# Designing a minibinder against an actinomycete response regulator

The target is an Actinomycetes response regulator with a CheY-like receiver domain and an HTH DNA-binding domain, though the sequence shown may cover just one domain.

Target sequence: MSPARDSRTSPEPGTSPAQASEPADAALRVILVDDENLIRSALATMLSLEADLDVRGEAATVADGLCLAEAVQPDVAVLDLQLPDGDGLELAARIGEASPATRCLVLTSHARPGYLKRALAQGVLGFLPKTSSADQLARAVRSVAAGRRQGWI

Starting binder: QDELADELLELLRSGDEDAIEDAKEALRDILKFLDRGDDHDDYDDYIREFDRIVSSDDDDPREVAKELVNIITQILIAWAKRR

This is the structural model for those sequences.
């Protein structure tokens, strides 16, 4: 008769399963910067209809967008190209300094080749028309959050 | 008009099927009004897309909501360009 009470056979787990770990399906945190109130509200609504996206804040200017990015530290900043106190590429560069983990996606009503070259030179990961479909916008946000380039052309 | 757009967006943001049906009816009436009042050639593409969306009875309500918000967004962008 051989008892199996050797201390090396203890069945006790070494770690608590309640380690307060983050939920595996946490939504991507998104901010949106656009100076047109209704357009900004519509874009935020479109993004909010995605279960894995969480719009954490909105701003209307470069200055307010930078403050918002500093405060929220989002996964993705969705930036209008034309803002009253600068452009979205300038804002993206400043966000890269103030919130280095934040990835930027730029939207435009006017897709011009010179802006694309600037976006590539400044390391902006996504550049889309504002008239993109809801699926295209959501896909771009997800890809940019993962560090992938999106929507070039 | 701003208040109406905000109300439509609030209904669509909910993702609720009944709210989305209310938004469809309201957006239909708005598109008919715009088509009568001003240069209605500017709205033919939006009306055609709206009709495509609402004729598909089997769509997921949240997908319908995203498509309707996209129509609203395109109209708002077009209006902003004219200013």
């Amino acid at each position: 008769m051989s008892p199996a009470r050797d201390s090396r056979t203890s069945p006790e787990p070494g770690t608590s399963p309640a380690q307060a770990s983050e939920p595996a399906d946490a939504a991507l945190r998104v901010i949106l910067v656009d100076d047109e109130n209704l357009i900004r509200s519509a874009l935020a609504t479109m993004l909010s209809l995605e279960a894995d996206l969480d719009v954490r804040g909105e701003a209307a200017t470069v200055a307010d967008g930078l403050c918002l990015a500093e405060a929220v530290q989002p996964d993705v900043a969705v930036l209008d190209l034309q803002l009253p106190d600068g452009d979205g590429l300038e804002l993206a560069a400043r966000i890269g300094e103030a919130s280095p983990a934040t990835r930027c996606l730029v939207l435009t009503s006017h897709a011009r080749p010179g802006y694309l070259k600037r976006a590539l030179a400044q390391g902006v990961l996504g550049f889309l028309p504002k008239t993109s479909s809801a699926d295209q916008l959501a896909r771009a946000v997800r890809s940019v959050a993962a560090g992938r380039r999106q929507g070039w052309i | 008009q701003d208040e109406l757009a905000d109300e439509l967006l609030e209904l669509l943001r909910s993702g609720d099927e009944d709210a989305i049906e209310d938004a469809k009816e309201a957006l239909r009436d708005i598109l008919k009004f715009l088509d009568r009042g001003d240069d209605h050639d500017d709205y033919d593409d939006y009306i055609r897309e709206f009709d495509r969306i609402v004729s598909s009875d089997d769509d997921d309500p949240r997908e319908v909501a995203k498509e309707l918000v996209n129509i609203i967004t395109q109209i708002l962008i077009a209006w902003a360009k004219r200013r």

All structures and binding outcomes here are computer predictions, not measurements.

## The binder's first and fourth helices

What happens when the starting binder, our first reference, takes R13E in helix 1 and V69A in helix 4? Predicted affinity falls. R13 hydrogen-bonds to the target's T45, whereas E13 rests against S48. V69 packs against the target's A42, T45 and M46, which the smaller alanine only grazes. Either loss could be responsible.

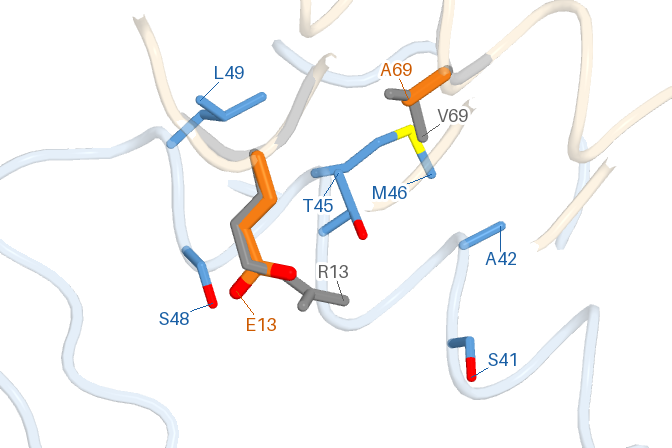
R13E and V69A near the target's A42, T45, M46 and S48, with old side chains gray, new ones orange and target residues blue. These views use one predicted model apiece and draw its polar contacts as dashes; a bond that most other predictions lack is treated as absent in the text.

How does R62H, in helix 4, fare? It comes out behind in the prediction. Histidine keeps arginine's contact with the target's L49 and adds a hydrogen bond to its backbone, but the binder's N70 loses one to the backbone of target S132. These contacts offer no clear explanation.

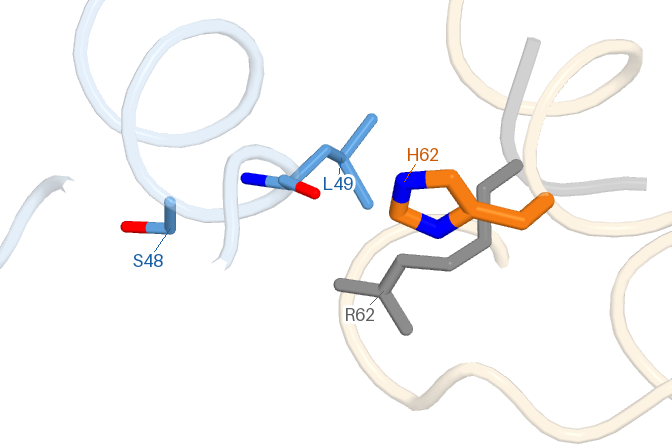
R62H beside the target's S48 and L49.

What about D2L with R13T, both in helix 1? Predicted affinity drops. Leucine lies against the target's L38, as aspartate does. Threonine preserves the hydrogen bond to target T45 but not arginine's packing there, and the binder's A5 loses touch with L38. The shorter reach at position 13 may matter, though neither edit is tested alone.

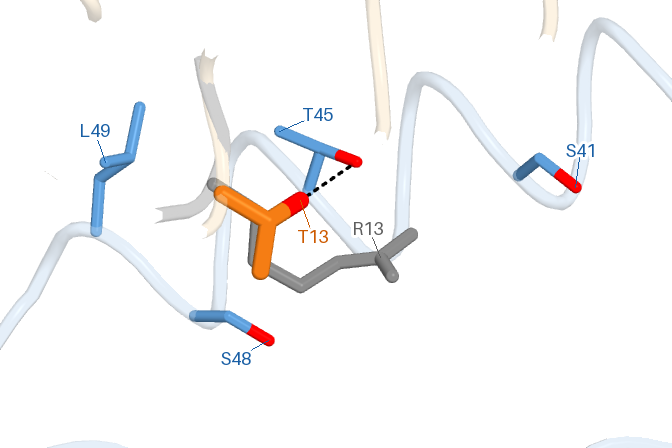
R13T near the target's S41, T45, S48 and L49.

## Along the target's L38–E50 stretch

Does pairing D2F with K66S in helix 4 change the picture? The variant comes out far behind in the prediction. F2 still meets the target's L38. K66 packs against target L49, E50 and A134 and forms salt bridges with E50 and D135, while serine retains only L49. Losing the charge pairs is a plausible cost, but D2F may contribute.

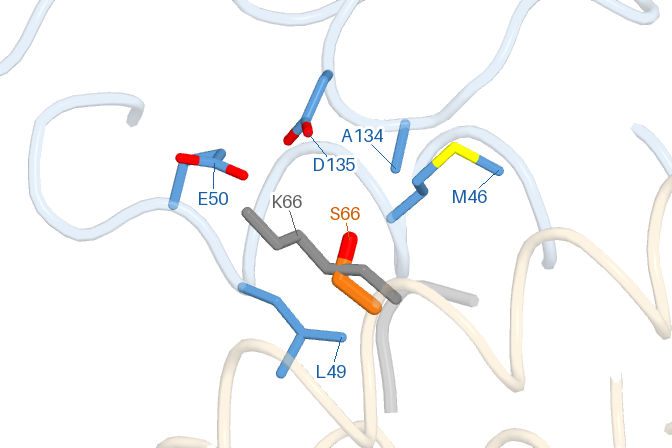
K66S near the target's L49, E50, A134 and D135.

And K66R, which keeps the positive charge? Predicted affinity falls sharply. Arginine preserves both salt bridges but loses the packing against target A134, and the binder's N70 gives up its hydrogen bond to target S132. Charge alone seems insufficient, and lysine's slimmer tip may fit better.

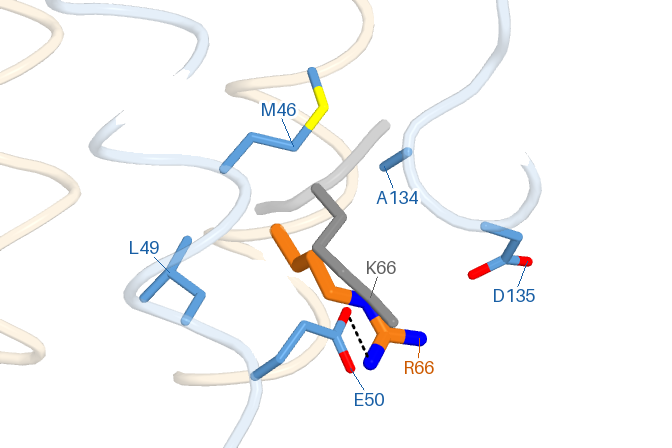
K66R with the target's L49, E50, A134 and D135.

What does V69Q do by itself? It lands far behind in the prediction, and the binder cannot be placed on the target with confidence. The reference's valine sits among target A42, T45 and M46, a largely nonpolar patch that probably has little to offer a longer, polar side chain.

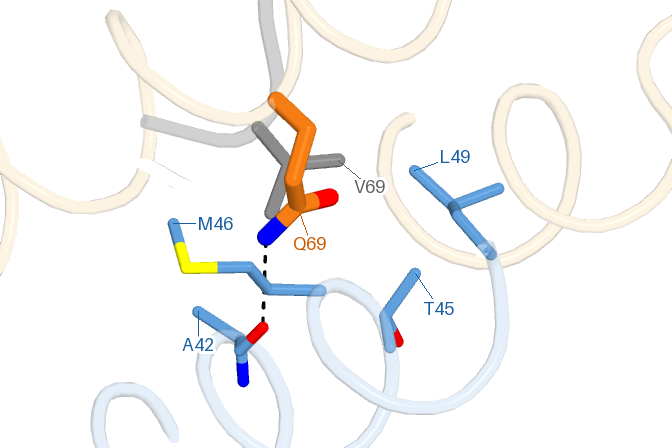
V69Q at the target's A42, T45, M46 and L49.

Farther along helix 4, how does L76V compare? Predicted affinity drops steeply. Leucine touches the target's L38 and I39, but valine reaches only L38. A shorter side chain that branches next to the backbone likely covers this hydrophobic pair less well.

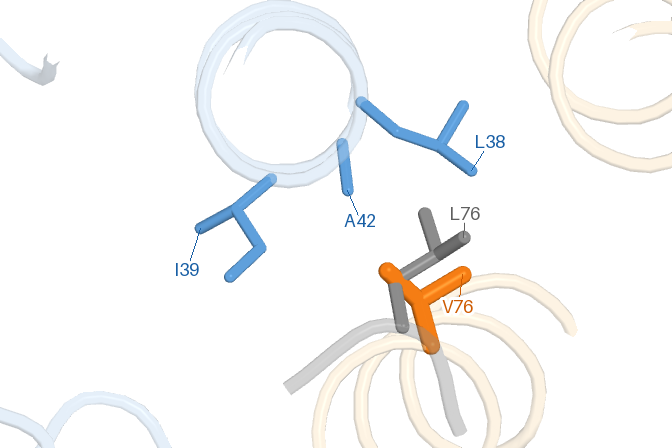
L76V facing the target's L38, I39 and A42.

What if K66R is combined with R62W? The pair comes out well behind in the prediction. Tryptophan keeps position 62 against the target's L49. R66 holds its salt bridges but no longer packs on target E50 or A134, and the binder's A65 leaves L49. K66R already carries a large penalty alone, so this says little about tryptophan.

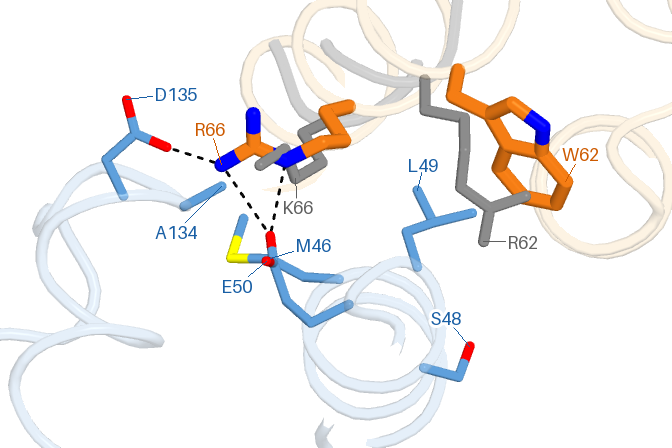
R62W and K66R around the target's L49, E50, A134 and D135.

How about L76I, an exchange between isomers? Predicted affinity falls, though less than with valine. Isoleucine still reaches both L38 and I39 on the target. Like valine, however, it branches close to the backbone, which suggests that shape matters here as well as reach.

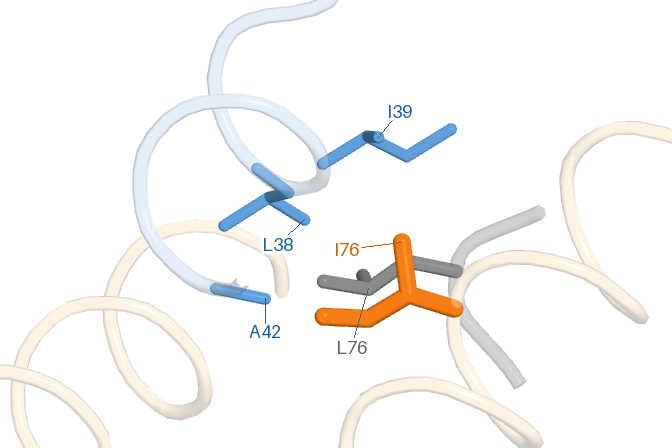
L76I facing the target's L38, I39 and A42.

What follows when K66E accompanies L76I? The variant falls far behind in the prediction, with no reliable bound arrangement. Glutamate would bring a negative charge toward the target's acidic E50 and D135. Since L76I alone costs less, repulsion probably adds to the penalty.

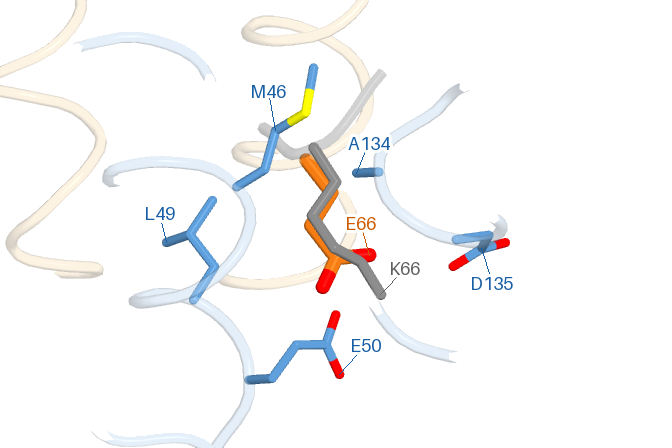
K66E near the target's E50, A134 and D135.

What comes of reversing the charges of both arginines, with R13E and R62E? Predicted affinity declines sharply. E13 touches the target's T45 without the hydrogen bond, and E62 loses L49 and finds no lasting partner. Added negative charge may be unwelcome near the target's acidic residues, but the edits' shares cannot be separated.

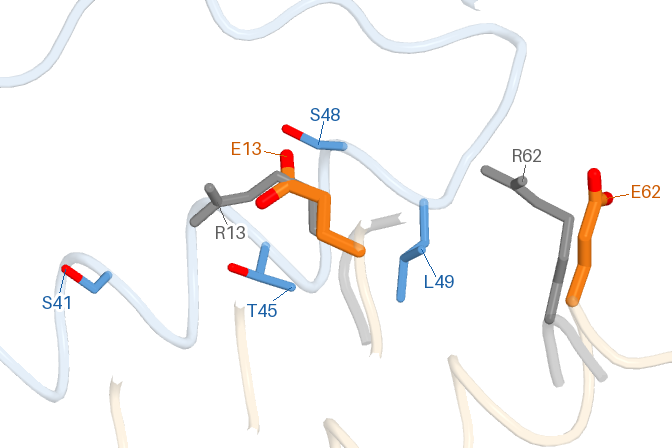
R13E and R62E near the target's T45, S48 and L49.

## Around the target's A42 and its K130–S133 loop

How does helix 1 respond to L9Q? The variant ends up far behind in the prediction, and its position on the target is uncertain. L9 lies against target S41 and A42. Glutamine is similar in size but polar, so the result suggests that this spot needs hydrophobic cover.

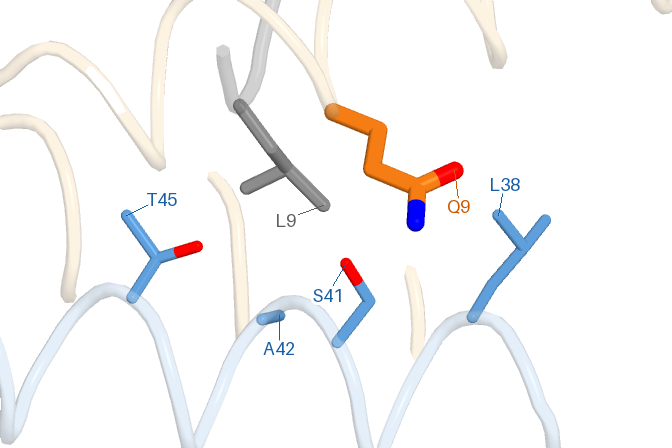
L9Q, overlaid on the earlier design's pose, near the target's L38, S41, A42 and T45.

What is the effect of Q74A in helix 4? Predicted affinity stays about level, and the edit is not kept. Neither side chain makes a consistent target contact. Nearby, the binder's N70 shifts its hydrogen bond from the target backbone at S132 to A134, so losing the S132 bond need not be costly.

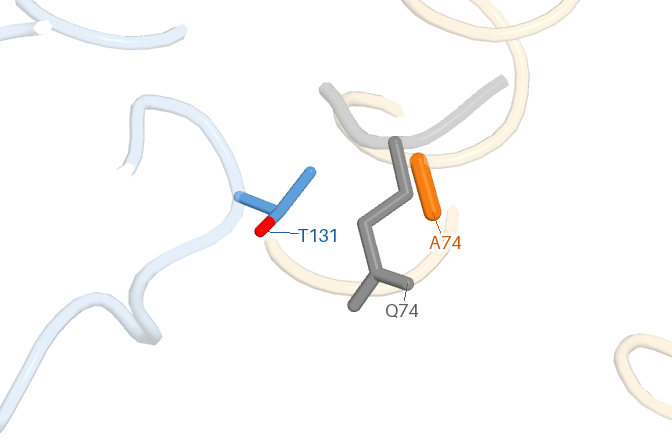
Q74A near the target's T131.

Where do V69N and A80Q, both in helix 4, leave the binder? They leave it far behind in the prediction. N69 keeps target T45 and M46 but loses A42. While A80 only brushes target I39, Q80 packs against E36 and I39 and hydrogen-bonds to S109. Given the V69Q result, polarity at 69 is the likelier cause, although this variant does not isolate it.

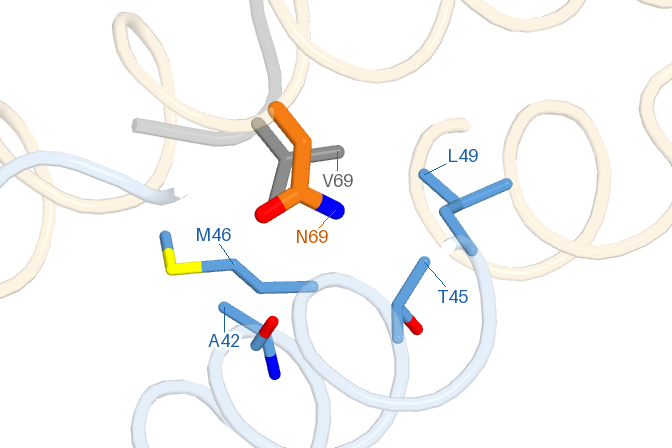
V69N among the target's A42, T45, M46 and L49.

What does T73Y, in the middle of helix 4, bring? Predicted affinity rises, and this variant becomes the reference. Threonine only skims the target's A42, L43, M46 and K130. Tyrosine packs against all of them and hydrogen-bonds to the K130 backbone, so its ring appears to fill a hydrophobic hollow while its hydroxyl finds a polar partner. The binder's Q74 and N70 gain hydrogen bonds to the target backbone at T131 and A134 respectively, while the N70–S132 and R13–T45 bonds disappear.

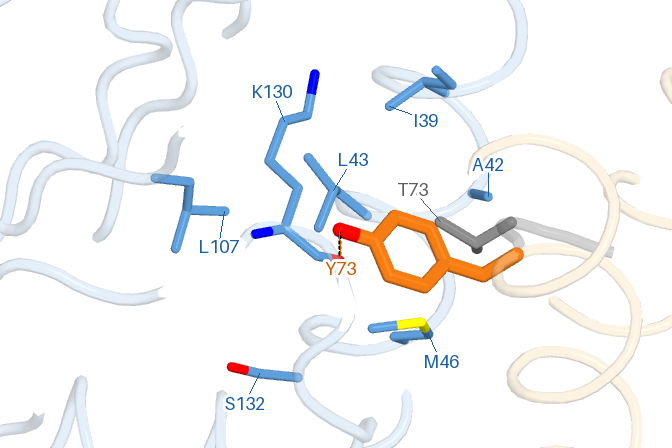
T73Y among the target's A42, L43, M46 and K130.

With Y73 in place, what does N70D do? It roughly ties the reference in the prediction and is set aside. Aspartate, like asparagine, touches target S133 and A134 and hydrogen-bonds to the A134 backbone, probably because either can accept such a bond. A new salt bridge from the binder's R83 to target E36 brings no evident benefit.

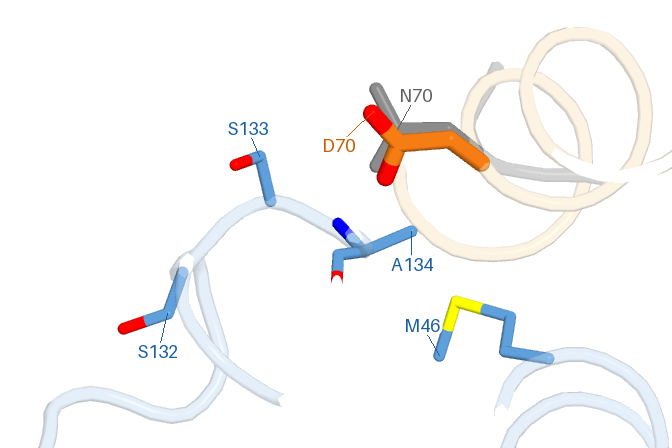
N70D beside the target's S132, S133 and A134.

## Near the target's L38 and I39

Does D2E, at the start of helix 1, make a difference? Predicted affinity is essentially unchanged, so D2 stays. Both acids rest against the target's L38, and the extra methylene finds no new partner.

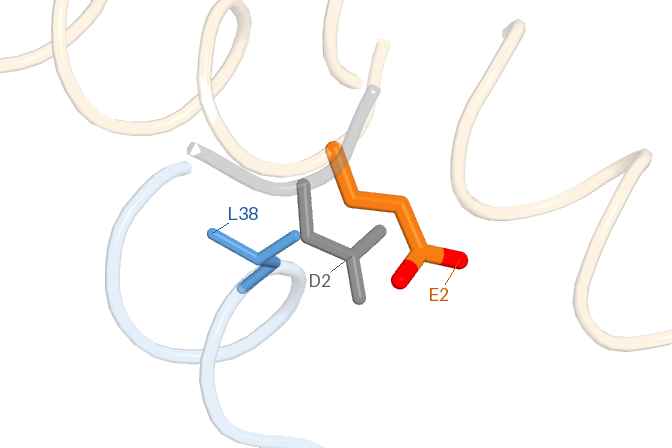
D2E beside the target's L38.

What about A5I in helix 1, together with H40P in a binder loop? The variant comes out ahead in the prediction and becomes the reference, carrying both edits and Y73. Isoleucine meets the target's L38, as alanine does, but offers more hydrophobic surface. Position 40 has no steady hold on the target before or after, though proline might stiffen its loop. Neither edit can be credited separately.

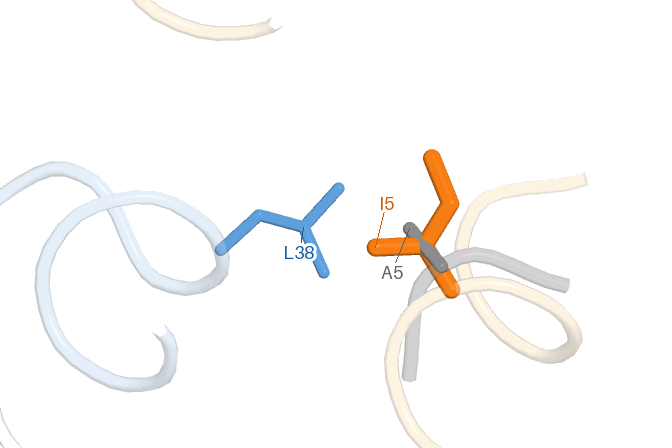
A5I beside the target's L38.

How does A80K, near the end of helix 4, turn out? Predicted affinity holds about steady, and the edit is not adopted. Where alanine grazes target I39, lysine packs against E36 and I39, but it also approaches the target's positively charged K130. The added packing and the repulsion may cancel.

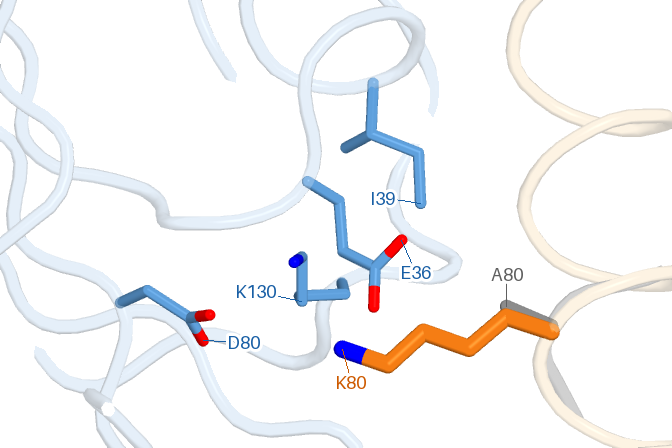
A80K near the target's E36, I39, D80 and K130.

## What this target wants

The best design carries A5I, H40P and T73Y. It comes out ahead of the starting binder in the prediction, with a confidently modelled interface.

Final binder: QDELIDELLELLRSGDEDAIEDAKEALRDILKFLDRGDDPDDYDDYIREFDRIVSSDDDDPREVAKELVNIIYQILIAWAKRR

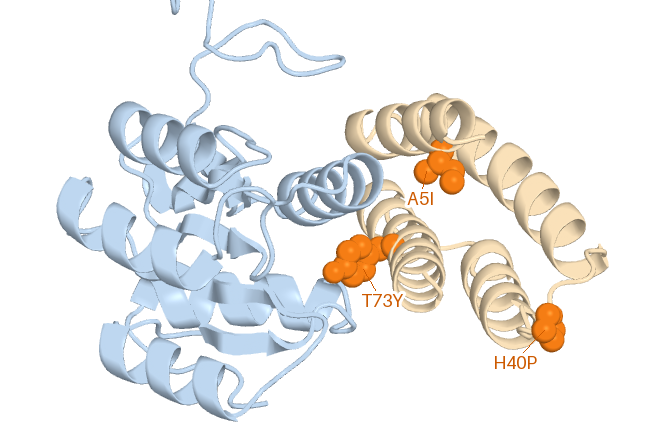
The whole final complex, with the target pale blue, the binder pale orange and side chains that differ from the start as orange spheres.

The predictions favor hydrophobic cover along the target's L38–L49 helix. On the binder, that means leucine at 9 over target S41 and A42, valine at 69 against A42, T45 and M46, and leucine at 76 on L38 and I39. Tyrosine at 73 gives the clearest single gain in predicted affinity, reaching target L43, M46 and, in the final model, L137 while bonding to the K130 backbone. Isoleucine at 5 is favored too, though it is tested only alongside P40.

Around this core, the predictions prefer lysine at binder position 66, paired with target E50, and arginine at 62. They also support keeping the binder's R13, which in the final model hydrogen-bonds to target S48 and forms a salt bridge with E58, although it is never edited alone. Binder position 70 accepts asparagine or aspartate, and positions 2 and 80 show some latitude. Q74 looks dispensable in the starting binder but is not retested once it bonds to the target backbone.

The predictions argue against polar side chains at binder positions 9 and 69, valine or isoleucine at 76, and acids at 13, 62 or 66. Even conservative edits such as K66R and L76I lower predicted affinity, so side-chain shape appears to count alongside charge and hydrophobicity.